# Fitting a minibinder to an HK97 gp10 family phage protein

A surface that mixes charged and nonpolar groups poses a chemical problem: a binder must cover exposed hydrocarbon without stranding nearby charges away from water. The target here, an HK97 gp10 family phage protein from Actinomycetota, presents such a mixture along a helix and neighboring loops.

Target sequence, possibly a single domain: MSNERSQREQDARRRLDMVAAAARNESAAAQVLVDEFVAEAKRRGLRPEPLQAVLLNGTRVKSDQEGWYLNSRRTLAIAPDGRFFQLLATGSFLTRFTGVRLHPSPPPIEVGRGGRDGETGDLKDFLARTLDEYSRRQA

Starting binder, 68 residues in four helices: DDDDDDDDDDDMRRILQRTLQNSSPEDKIEFAKALSPKQKRQVRRLHKRYGPNNALRRFLQILIELFQ

Predicted structure:
Amino acid sequence: MSNERSQREQDARRRLDMVAAAARNESAAAQVLVDEFVAEAKRRGLRPEPLQAVLLNGTRVKSDQEGWYLNSRRTLAIAPDGRFFQLLATGSFLTRFTGVRLHPSPPPIEVGRGGRDGETGDLKDFLARTLDEYSRRQA
Amino acid sequence: DDDDDDDDDDDMRRILQRTLQNSSPEDKIEFAKALSPKQKRQVRRLHKRYGPNNALRRFLQILIELFQ
């Protein structure tokens, strides 16, 4: 009984290692796209803005980073130095009082397909849209 | 609220992606055990949105198997 559960978890652990490696490879490819976005944003003179994190309960908290939001929900962003941030955090209750120090995460190559709104699709499409939106907003 | 949860699902997707890339395998297993019934439904919906070779989809498949 406990041996059976331990073997299932051991099997899951091995598979989780393999999928994490695959995710790292996808993120390396996505980082190339992020770097191209940053170069273009700088060429256009697009001004970065202060980034806020969002806790799971919906609370918005200040952060230590600035950059460009990639989506309308303001949950993904890129800093001018090419770091990628996921702004929706599983932070503690105390985070709302102190603000949050954002930690970069590897960018995804694909956000999701299904295409029902602007929150799914290839990272490349999000980046292209973001360049255009910031250009219009700051023009 | 279960009828159209795209925004909530996208928030959950971002958490799942962060967990996939930043957590140890043991932490991922504990994460799976801690998911609420609503969050498990979100995982199943998100799983359908990606191709079979997508790393996130493969991660979500493992989580779904752990729910059983």

All structures and outcomes are computed predictions of the interface, not measurements. Each variant is made from the parent sequence, the best design so far, and replaces it only if predicted to bind better. Swaps always refer to the binder.

## 1. Lys33Asn, Glu65Gln and Leu66Val

Following Lys33Asn, Glu65Gln and Leu66Val, the complex shows severely impaired predicted binding. In the parent, Lys33 on helix 2 pairs with target Glu9, while on helix 4, Glu65 pairs with target Arg15 and Leu66 touches target Ala12. The variant has no reliable placement. Neutralizing two salt bridges may be responsible, but the three swaps cannot be separated.

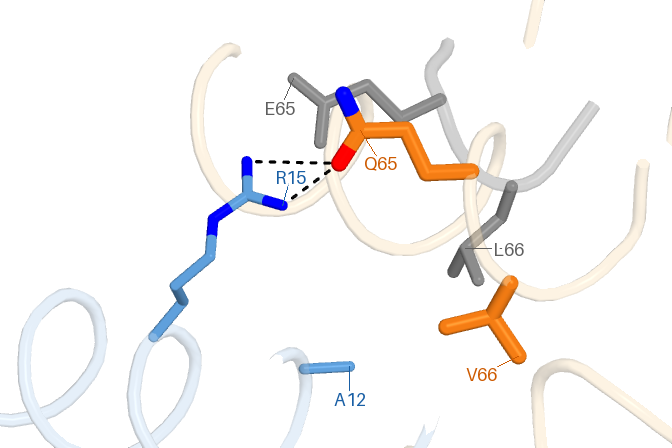
Glu65Gln and Leu66Val beside target Ala12 and Arg15, with old side chains gray, new ones orange and target residues blue. Here and below, any dashes link polar atoms that lie close in one sampled model; the description keeps to bonds found in a majority of the models.

## 2. Glu26Ala and Ile62Gly

In the presence of Glu26Ala and Ile62Gly, modelled binding appears greatly diminished. Glu26 on helix 2 forms a salt bridge with target Arg13, and Ile62 on helix 4 rests against target Ala12, Arg15 and Leu16. Alanine has no charge, and glycine removes the packing surface and tends to loosen helices. Either could explain why the binding mode becomes uncertain.

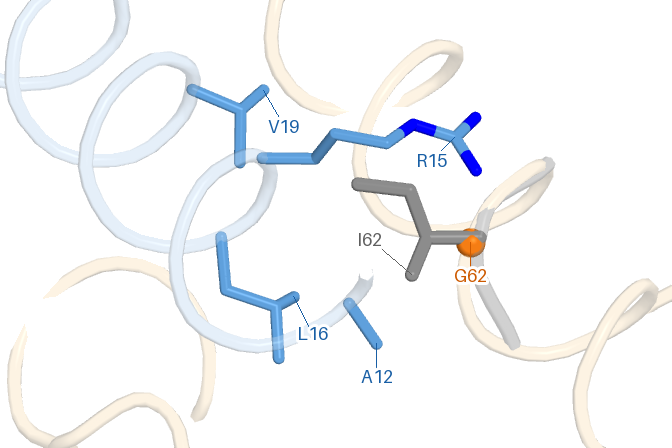
Ile62Gly, overlaid on the parent's pose, with target Ala12, Arg15, Leu16 and Val19.

## 3. Ile29Lys

The Ile29Lys variant is set against the parent sequence, and its predicted binding is far inferior. Ile29 on helix 2 lies against target Glu9, Arg13 and Leu16, whereas the lysine variant finds no dependable fit. Although Glu9 offers an opposite charge, this position probably needs hydrocarbon to cover the leucine and the stems of its charged neighbors.

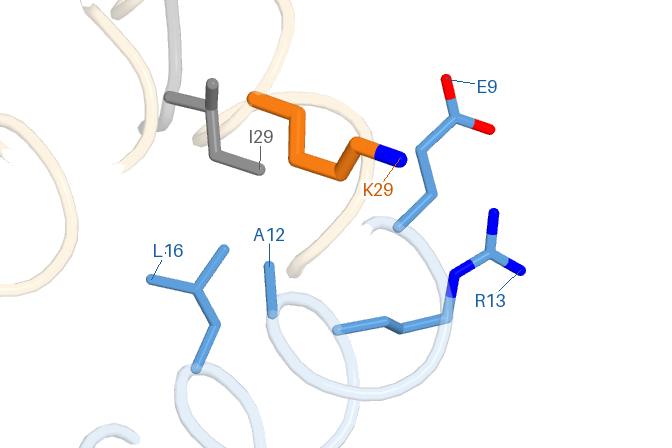
Ile29Lys with target Glu9, Ala12, Arg13 and Leu16.

## 4. Gln21Arg, Pro25Tyr and Tyr50Gln

After Gln21Arg, Pro25Tyr and Tyr50Gln, predicted binding is heavily impaired. Gln21 on helix 1 hydrogen-bonds to target Ser27 and touches target Pro106. Pro25 on helix 2 meets target Arg13, and Tyr50, in a loop, covers target Gly112. All three contact surfaces change shape together, so the resulting uncertain pose cannot be traced to one.

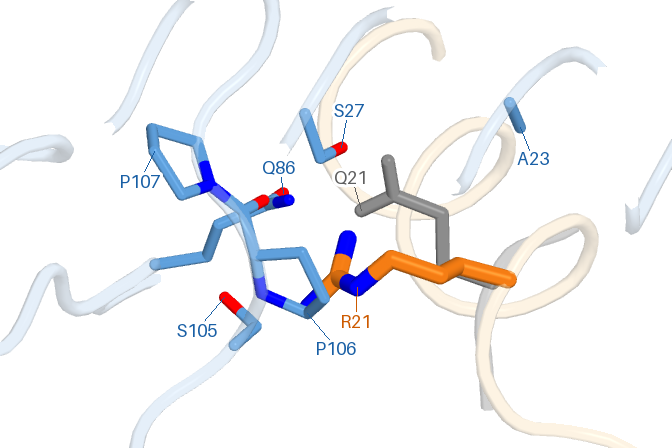
Gln21Arg, overlaid on the parent's pose, near target Ala23, Ser27 and Pro106.

## 5. Asp7Trp and Asp10Asn

With Asp7Trp and Asp10Asn, computed binding appears much weaker. Neither helix 1 aspartate holds a steady target contact in the parent, yet the variant cannot be placed reliably. The contacts do not explain this, and the starting pose may simply be easy to upset.

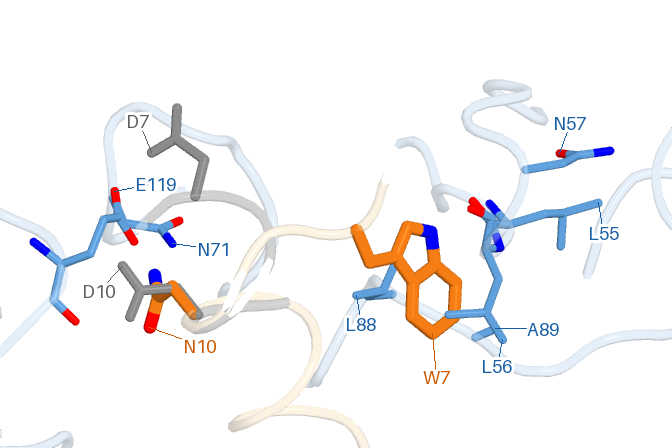
Asp7Trp and Asp10Asn, overlaid on the parent's pose, near target Leu56, Asn71 and Leu88.

## 6. Gln17Asp, Gln21Pro and Arg49Ser

The Gln17Asp, Gln21Pro and Arg49Ser variant is predicted to be far inferior to the parent sequence. Gln17 on helix 1 has no steady partner, Gln21 meets target Ser27 and Pro106, and Arg49 on helix 3 bonds backbone to backbone with target Arg113. No clear binding mode remains. Serine could in principle keep a backbone bond, while proline can distort a helix, making Gln21Pro a plausible but unproven cause.

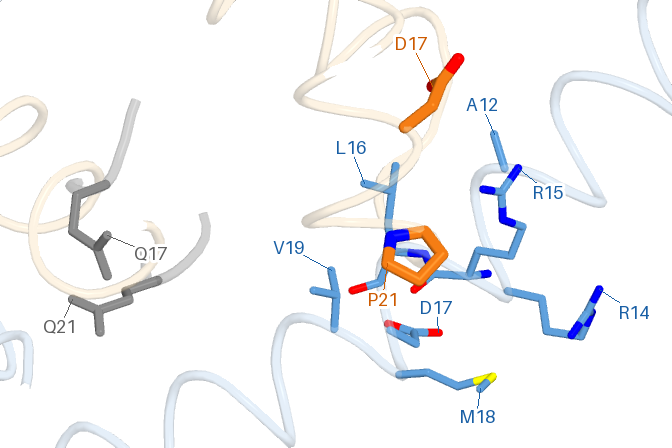
Gln21Pro and Gln17Asp, overlaid on the parent's pose, with target Ala12, Arg15, Leu16 and Val19.

## 7. Gln21Lys

Following Gln21Lys, the complex shows impaired predicted binding. The amide that meets target Ser27 and Pro106 gives way to a flexible, charged chain, and the pose becomes doubtful. This isolated swap suggests that a long cation suits the spot poorly, consistent with the variant containing Gln21Arg.

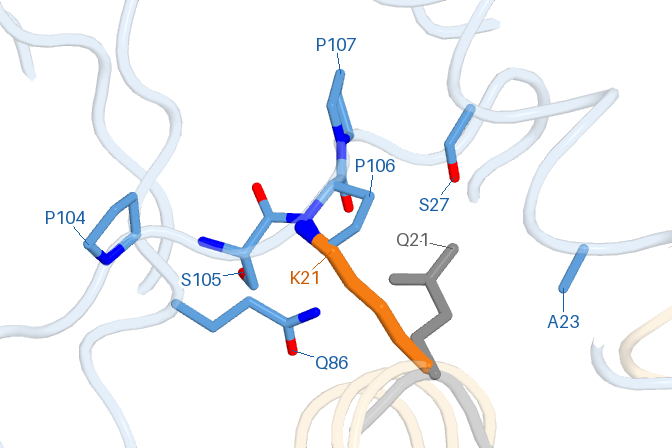
Gln21Lys, overlaid on the parent's pose, near target Ala23, Ser27 and Pro106.

## 8. Asn22Ser, Glu65Gln and Leu66Met

In the presence of Asn22Ser, Glu65Gln and Leu66Met, modelled binding appears sharply diminished. Asn22 on helix 1 has no steady contact to lose. The other swaps remove the charge facing target Arg15 and reshape the side chain against target Ala12, and the placement is again unreliable. Glu65Gln, shared with variant 1, is a suspect, although position 66 changes both times.

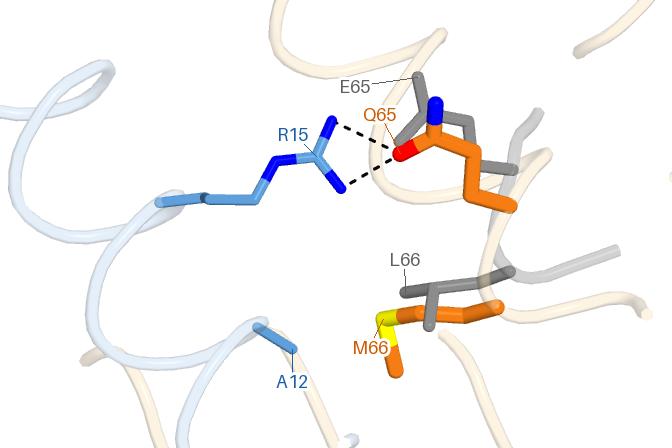
Glu65Gln and Leu66Met beside target Ala12 and Arg15.

## 9. Lys28Arg

Set against the parent sequence, the Lys28Arg variant has far inferior predicted binding. Lys28 on helix 2 leans on target Leu16, while the arginine variant has no well-defined pose. Since the charge is unchanged, shape may matter: lysine's slender chain could fit where a broad guanidinium group does not.

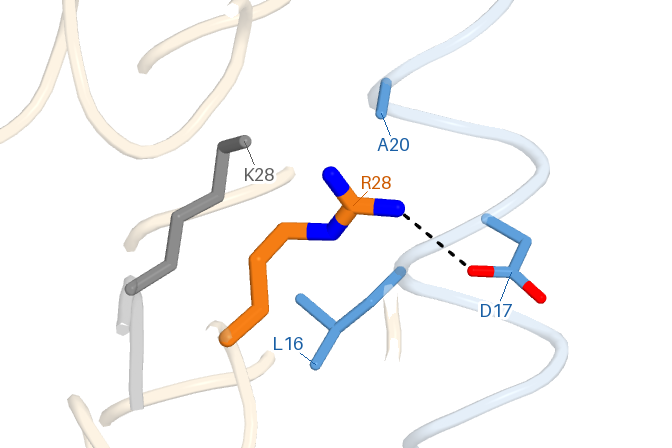
Lys28Arg with target Leu16, Asp17 and Ala20.

## 10. Phe59Gln

Following Phe59Gln, predicted binding is impaired. The Phe59 ring on helix 4 covers target Leu16 and Val19, and with glutamine the arrangement becomes uncertain. These aliphatic residues offer an amide no side-chain hydrogen bonds, so the swap probably gives up hydrophobic burial without compensation.

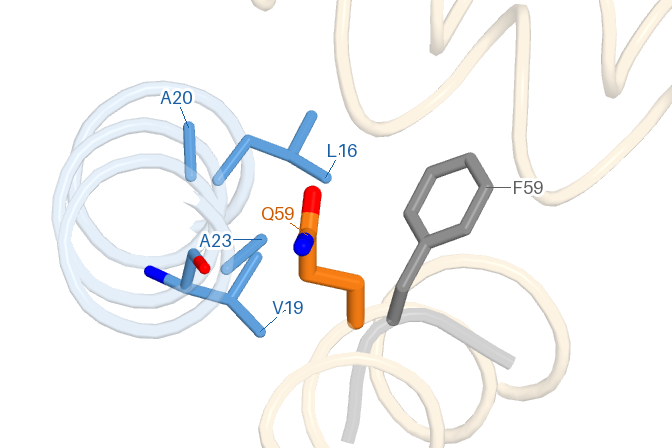
Phe59Gln, overlaid on the parent's pose, with target Leu16, Val19, Ala20 and Ala23.

## 11. Asp8Ala and Glu65Ile

With Asp8Ala and Glu65Ile, computed binding appears diminished. Asp8 on helix 1 has no steady partner, isoleucine cannot reproduce the salt bridge from Glu65 to target Arg15, and no trustworthy pose emerges. Every variant lacking this glutamate fares worse, which suggests its charge matters, though it is never swapped alone.

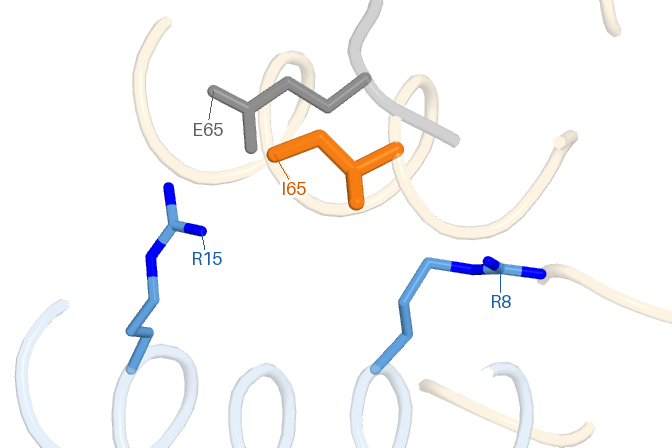
Glu65Ile with target Arg8 and Arg15.

## 12. Leu20Lys and Gly51Asn

The Leu20Lys and Gly51Asn variant is predicted to bind far less well than the parent sequence. Leu20 on helix 1 sits against target Val19 and Ala23, while Gly51, in a loop, makes no steady contact. The variant's placement is unresolved. A charge on that nonpolar patch is a likely cost, although the loop swap may contribute.

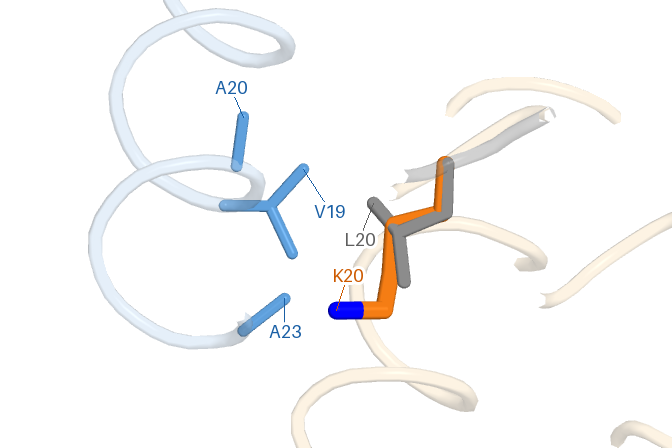
Leu20Lys, overlaid on the parent's pose, with target Val19, Ala20 and Ala23.

## 13. Asp11Val

Following Asp11Val, the complex shows greatly improved predicted binding. Asp11 on helix 1 has no steady partner, but valine packs against Leu56 in a target loop. Binder Asp10 also gains contact with target Leu88 and Arg116, including a hydrogen bond to the Arg116 backbone. Replacing a water-loving carboxylate with hydrocarbon apparently lets this end of the helix settle onto the target. The variant becomes the parent sequence.

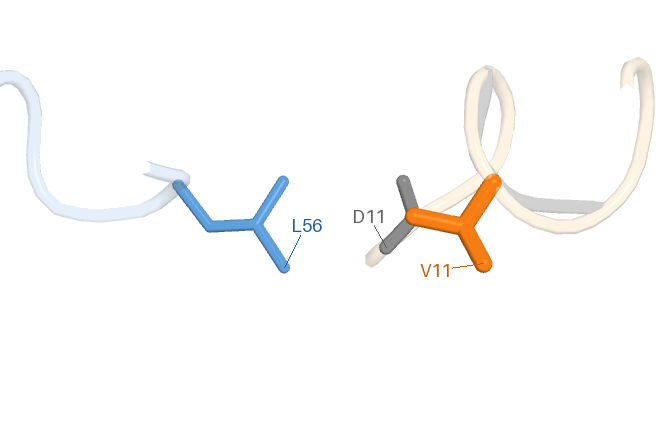
Asp11Val beside target Leu56, with the old binder overlaid on the new pose.

## 14. Gln17Arg, Gln21His and Lys33Tyr

In the presence of Gln17Arg, Gln21His and Lys33Tyr, modelled binding appears enhanced. Arg17, at a previously unengaged position, hydrogen-bonds to the backbone of target Pro106 and lies against Pro108. His21 gives up glutamine's bond to target Ser27 and rests on Ala23 and Pro106. Tyr33 replaces the salt bridge to target Glu9 with a hydrogen bond and packs against both Glu9 and Arg5.

Elsewhere, binder Asp10 exchanges its contacts with target Arg116 for a salt bridge to Arg73, and binder Arg13 loses a bond to target Gln86. Broader packing may outweigh the losses, but no single swap can be credited. All three are carried forward.

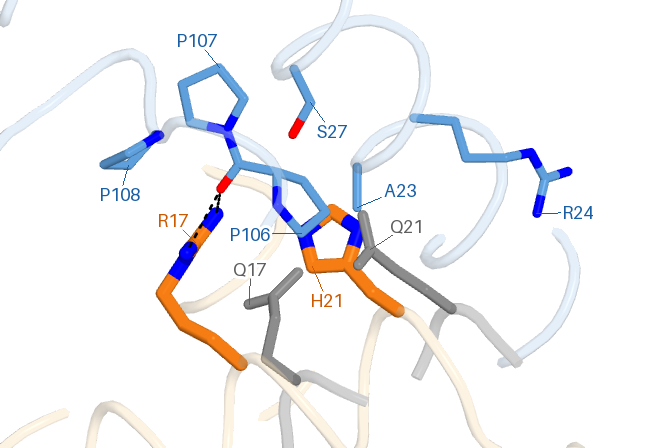
Gln21His and Gln17Arg with target Ala23, Ser27, Pro106 and Pro108.

## 15. Asp10Glu, His21Ser and Ile62Val

The Asp10Glu, His21Ser and Ile62Val variant is set against the parent sequence, and its predicted binding is far inferior. Glu10 touches target Leu88 in place of pairing with Arg73. Ser21 loses target Ala23 and only grazes Pro106, while Val62 keeps isoleucine's three partners with less bulk.

Binder Tyr50 gains a bond to the backbone of target Arg113, but binder Arg14, Arg17 and Asn54 lose contacts with target Gln86, Pro108 and Glu110, respectively. The pattern suggests that helix 1 loosens, and the parent stays.

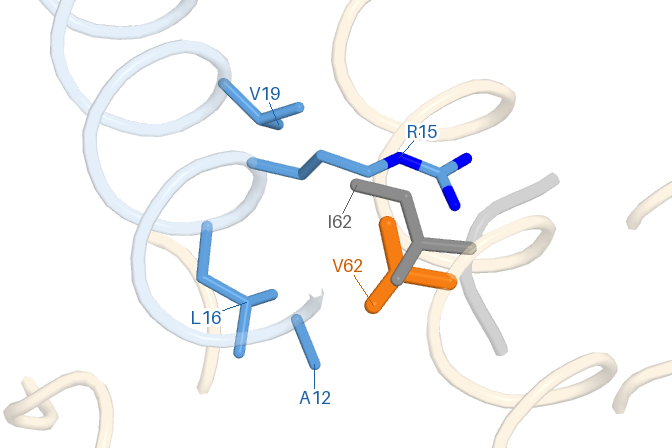
Ile62Val with target Ala12, Arg15, Leu16 and Val19.

## 16. Arg14Val and Gly51Ser

After Arg14Val and Gly51Ser, predicted binding is improved. Val14 on helix 1 keeps arginine's packing against target Gln86 and Leu88, though not its bond to the Leu88 backbone. Where glycine only brushes target Glu110 and Arg113, Ser51 hydrogen-bonds to both, with a backbone bond to Glu110 as well. Binder Arg18 also gains a bond to target Thr90. A small hydroxyl seems to suit this polar loop, although the swaps are not tested apart. Both enter the parent sequence.

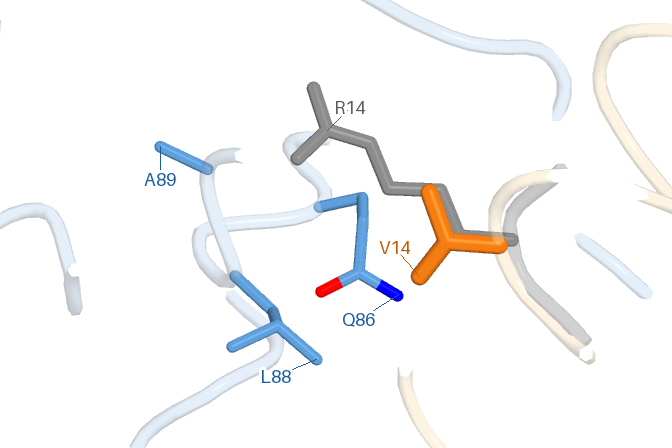
Arg14Val with target Gln86, Leu88 and Ala89.

## 17. Asp5Glu, Asp6Leu and Leu20Phe

With Asp5Glu, Asp6Leu and Leu20Phe, computed binding appears essentially unaffected. In the binder's N-terminal loop, position 5 goes from no steady contact to grazing target Arg73, and position 6 from grazing target Arg116 to packing on Val54. Phe20 covers target Val19 and Ala23 as leucine does.

Binder Arg18 moves its bond from target Thr90 to the Leu88 backbone, while binder His21 and Ala55 lose packing with target Ala23 and Ala22, respectively. Gains and losses may cancel, and the parent is retained.

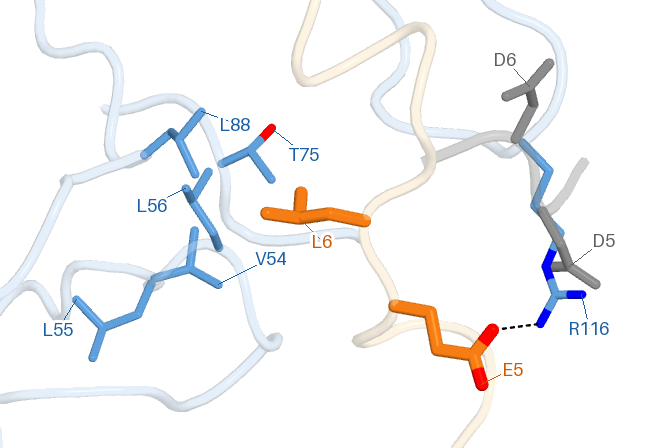
Asp6Leu and Asp5Glu near target Val54, Leu56 and Arg116, with the old binder overlaid on the new pose.

## What the target asks of a binder

The best design is variant 16, which carries Asp11Val, Arg14Val, Gln17Arg, Gln21His, Lys33Tyr and Gly51Ser. Its interface is modelled with confidence, and it is predicted to bind far better than the starting design.

Final sequence: DDDDDDDDDDVMRVILRRTLHNSSPEDKIEFAYALSPKQKRQVRRLHKRYSPNNALRRFLQILIELFQ

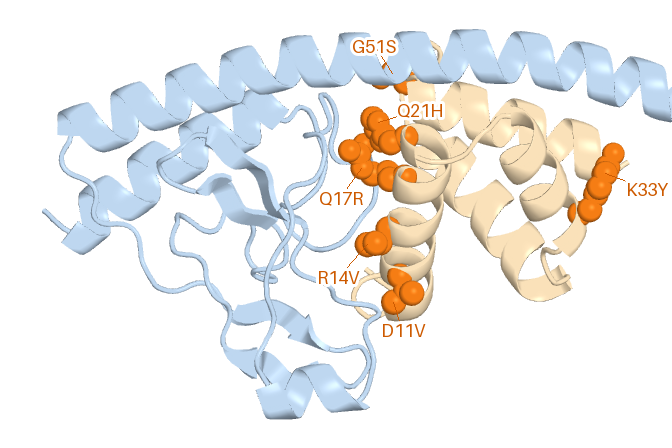
The final complex, with the target pale blue, the binder pale orange and side chains that differ from the start as orange spheres.

The predictions favor hydrocarbon over the target helix's Ala12, Leu16, Val19 and Ala23, supplied by binder Leu20, Ile29, Phe59, Ile62, Leu66 and the stem of Lys28. Position 20 appears to accept phenylalanine too. Around this core, they favor acidic residues at binder positions 26 and 65, facing target Arg13 and Arg15, and Tyr33 against target Arg5 and Glu9.

On the target's loops, the clearest predicted gain comes from a nonpolar residue at binder position 11, against target Leu56. Other preferences rest on combined swaps or final contacts: Val14 by target Leu88, Asp7 and Asp10 by target Arg73, Arg17 and His21 along the target's prolines, and Arg49, Tyr50 and Ser51 bonding to the loop from target Glu110 to Gly114.

The predictions argue against lysine at binder positions 21 and 29, glutamine at 59, and arginine at 28. Less directly, they discourage a charge at 20, a smaller side chain at 62, and removing the acids that face the target's arginines.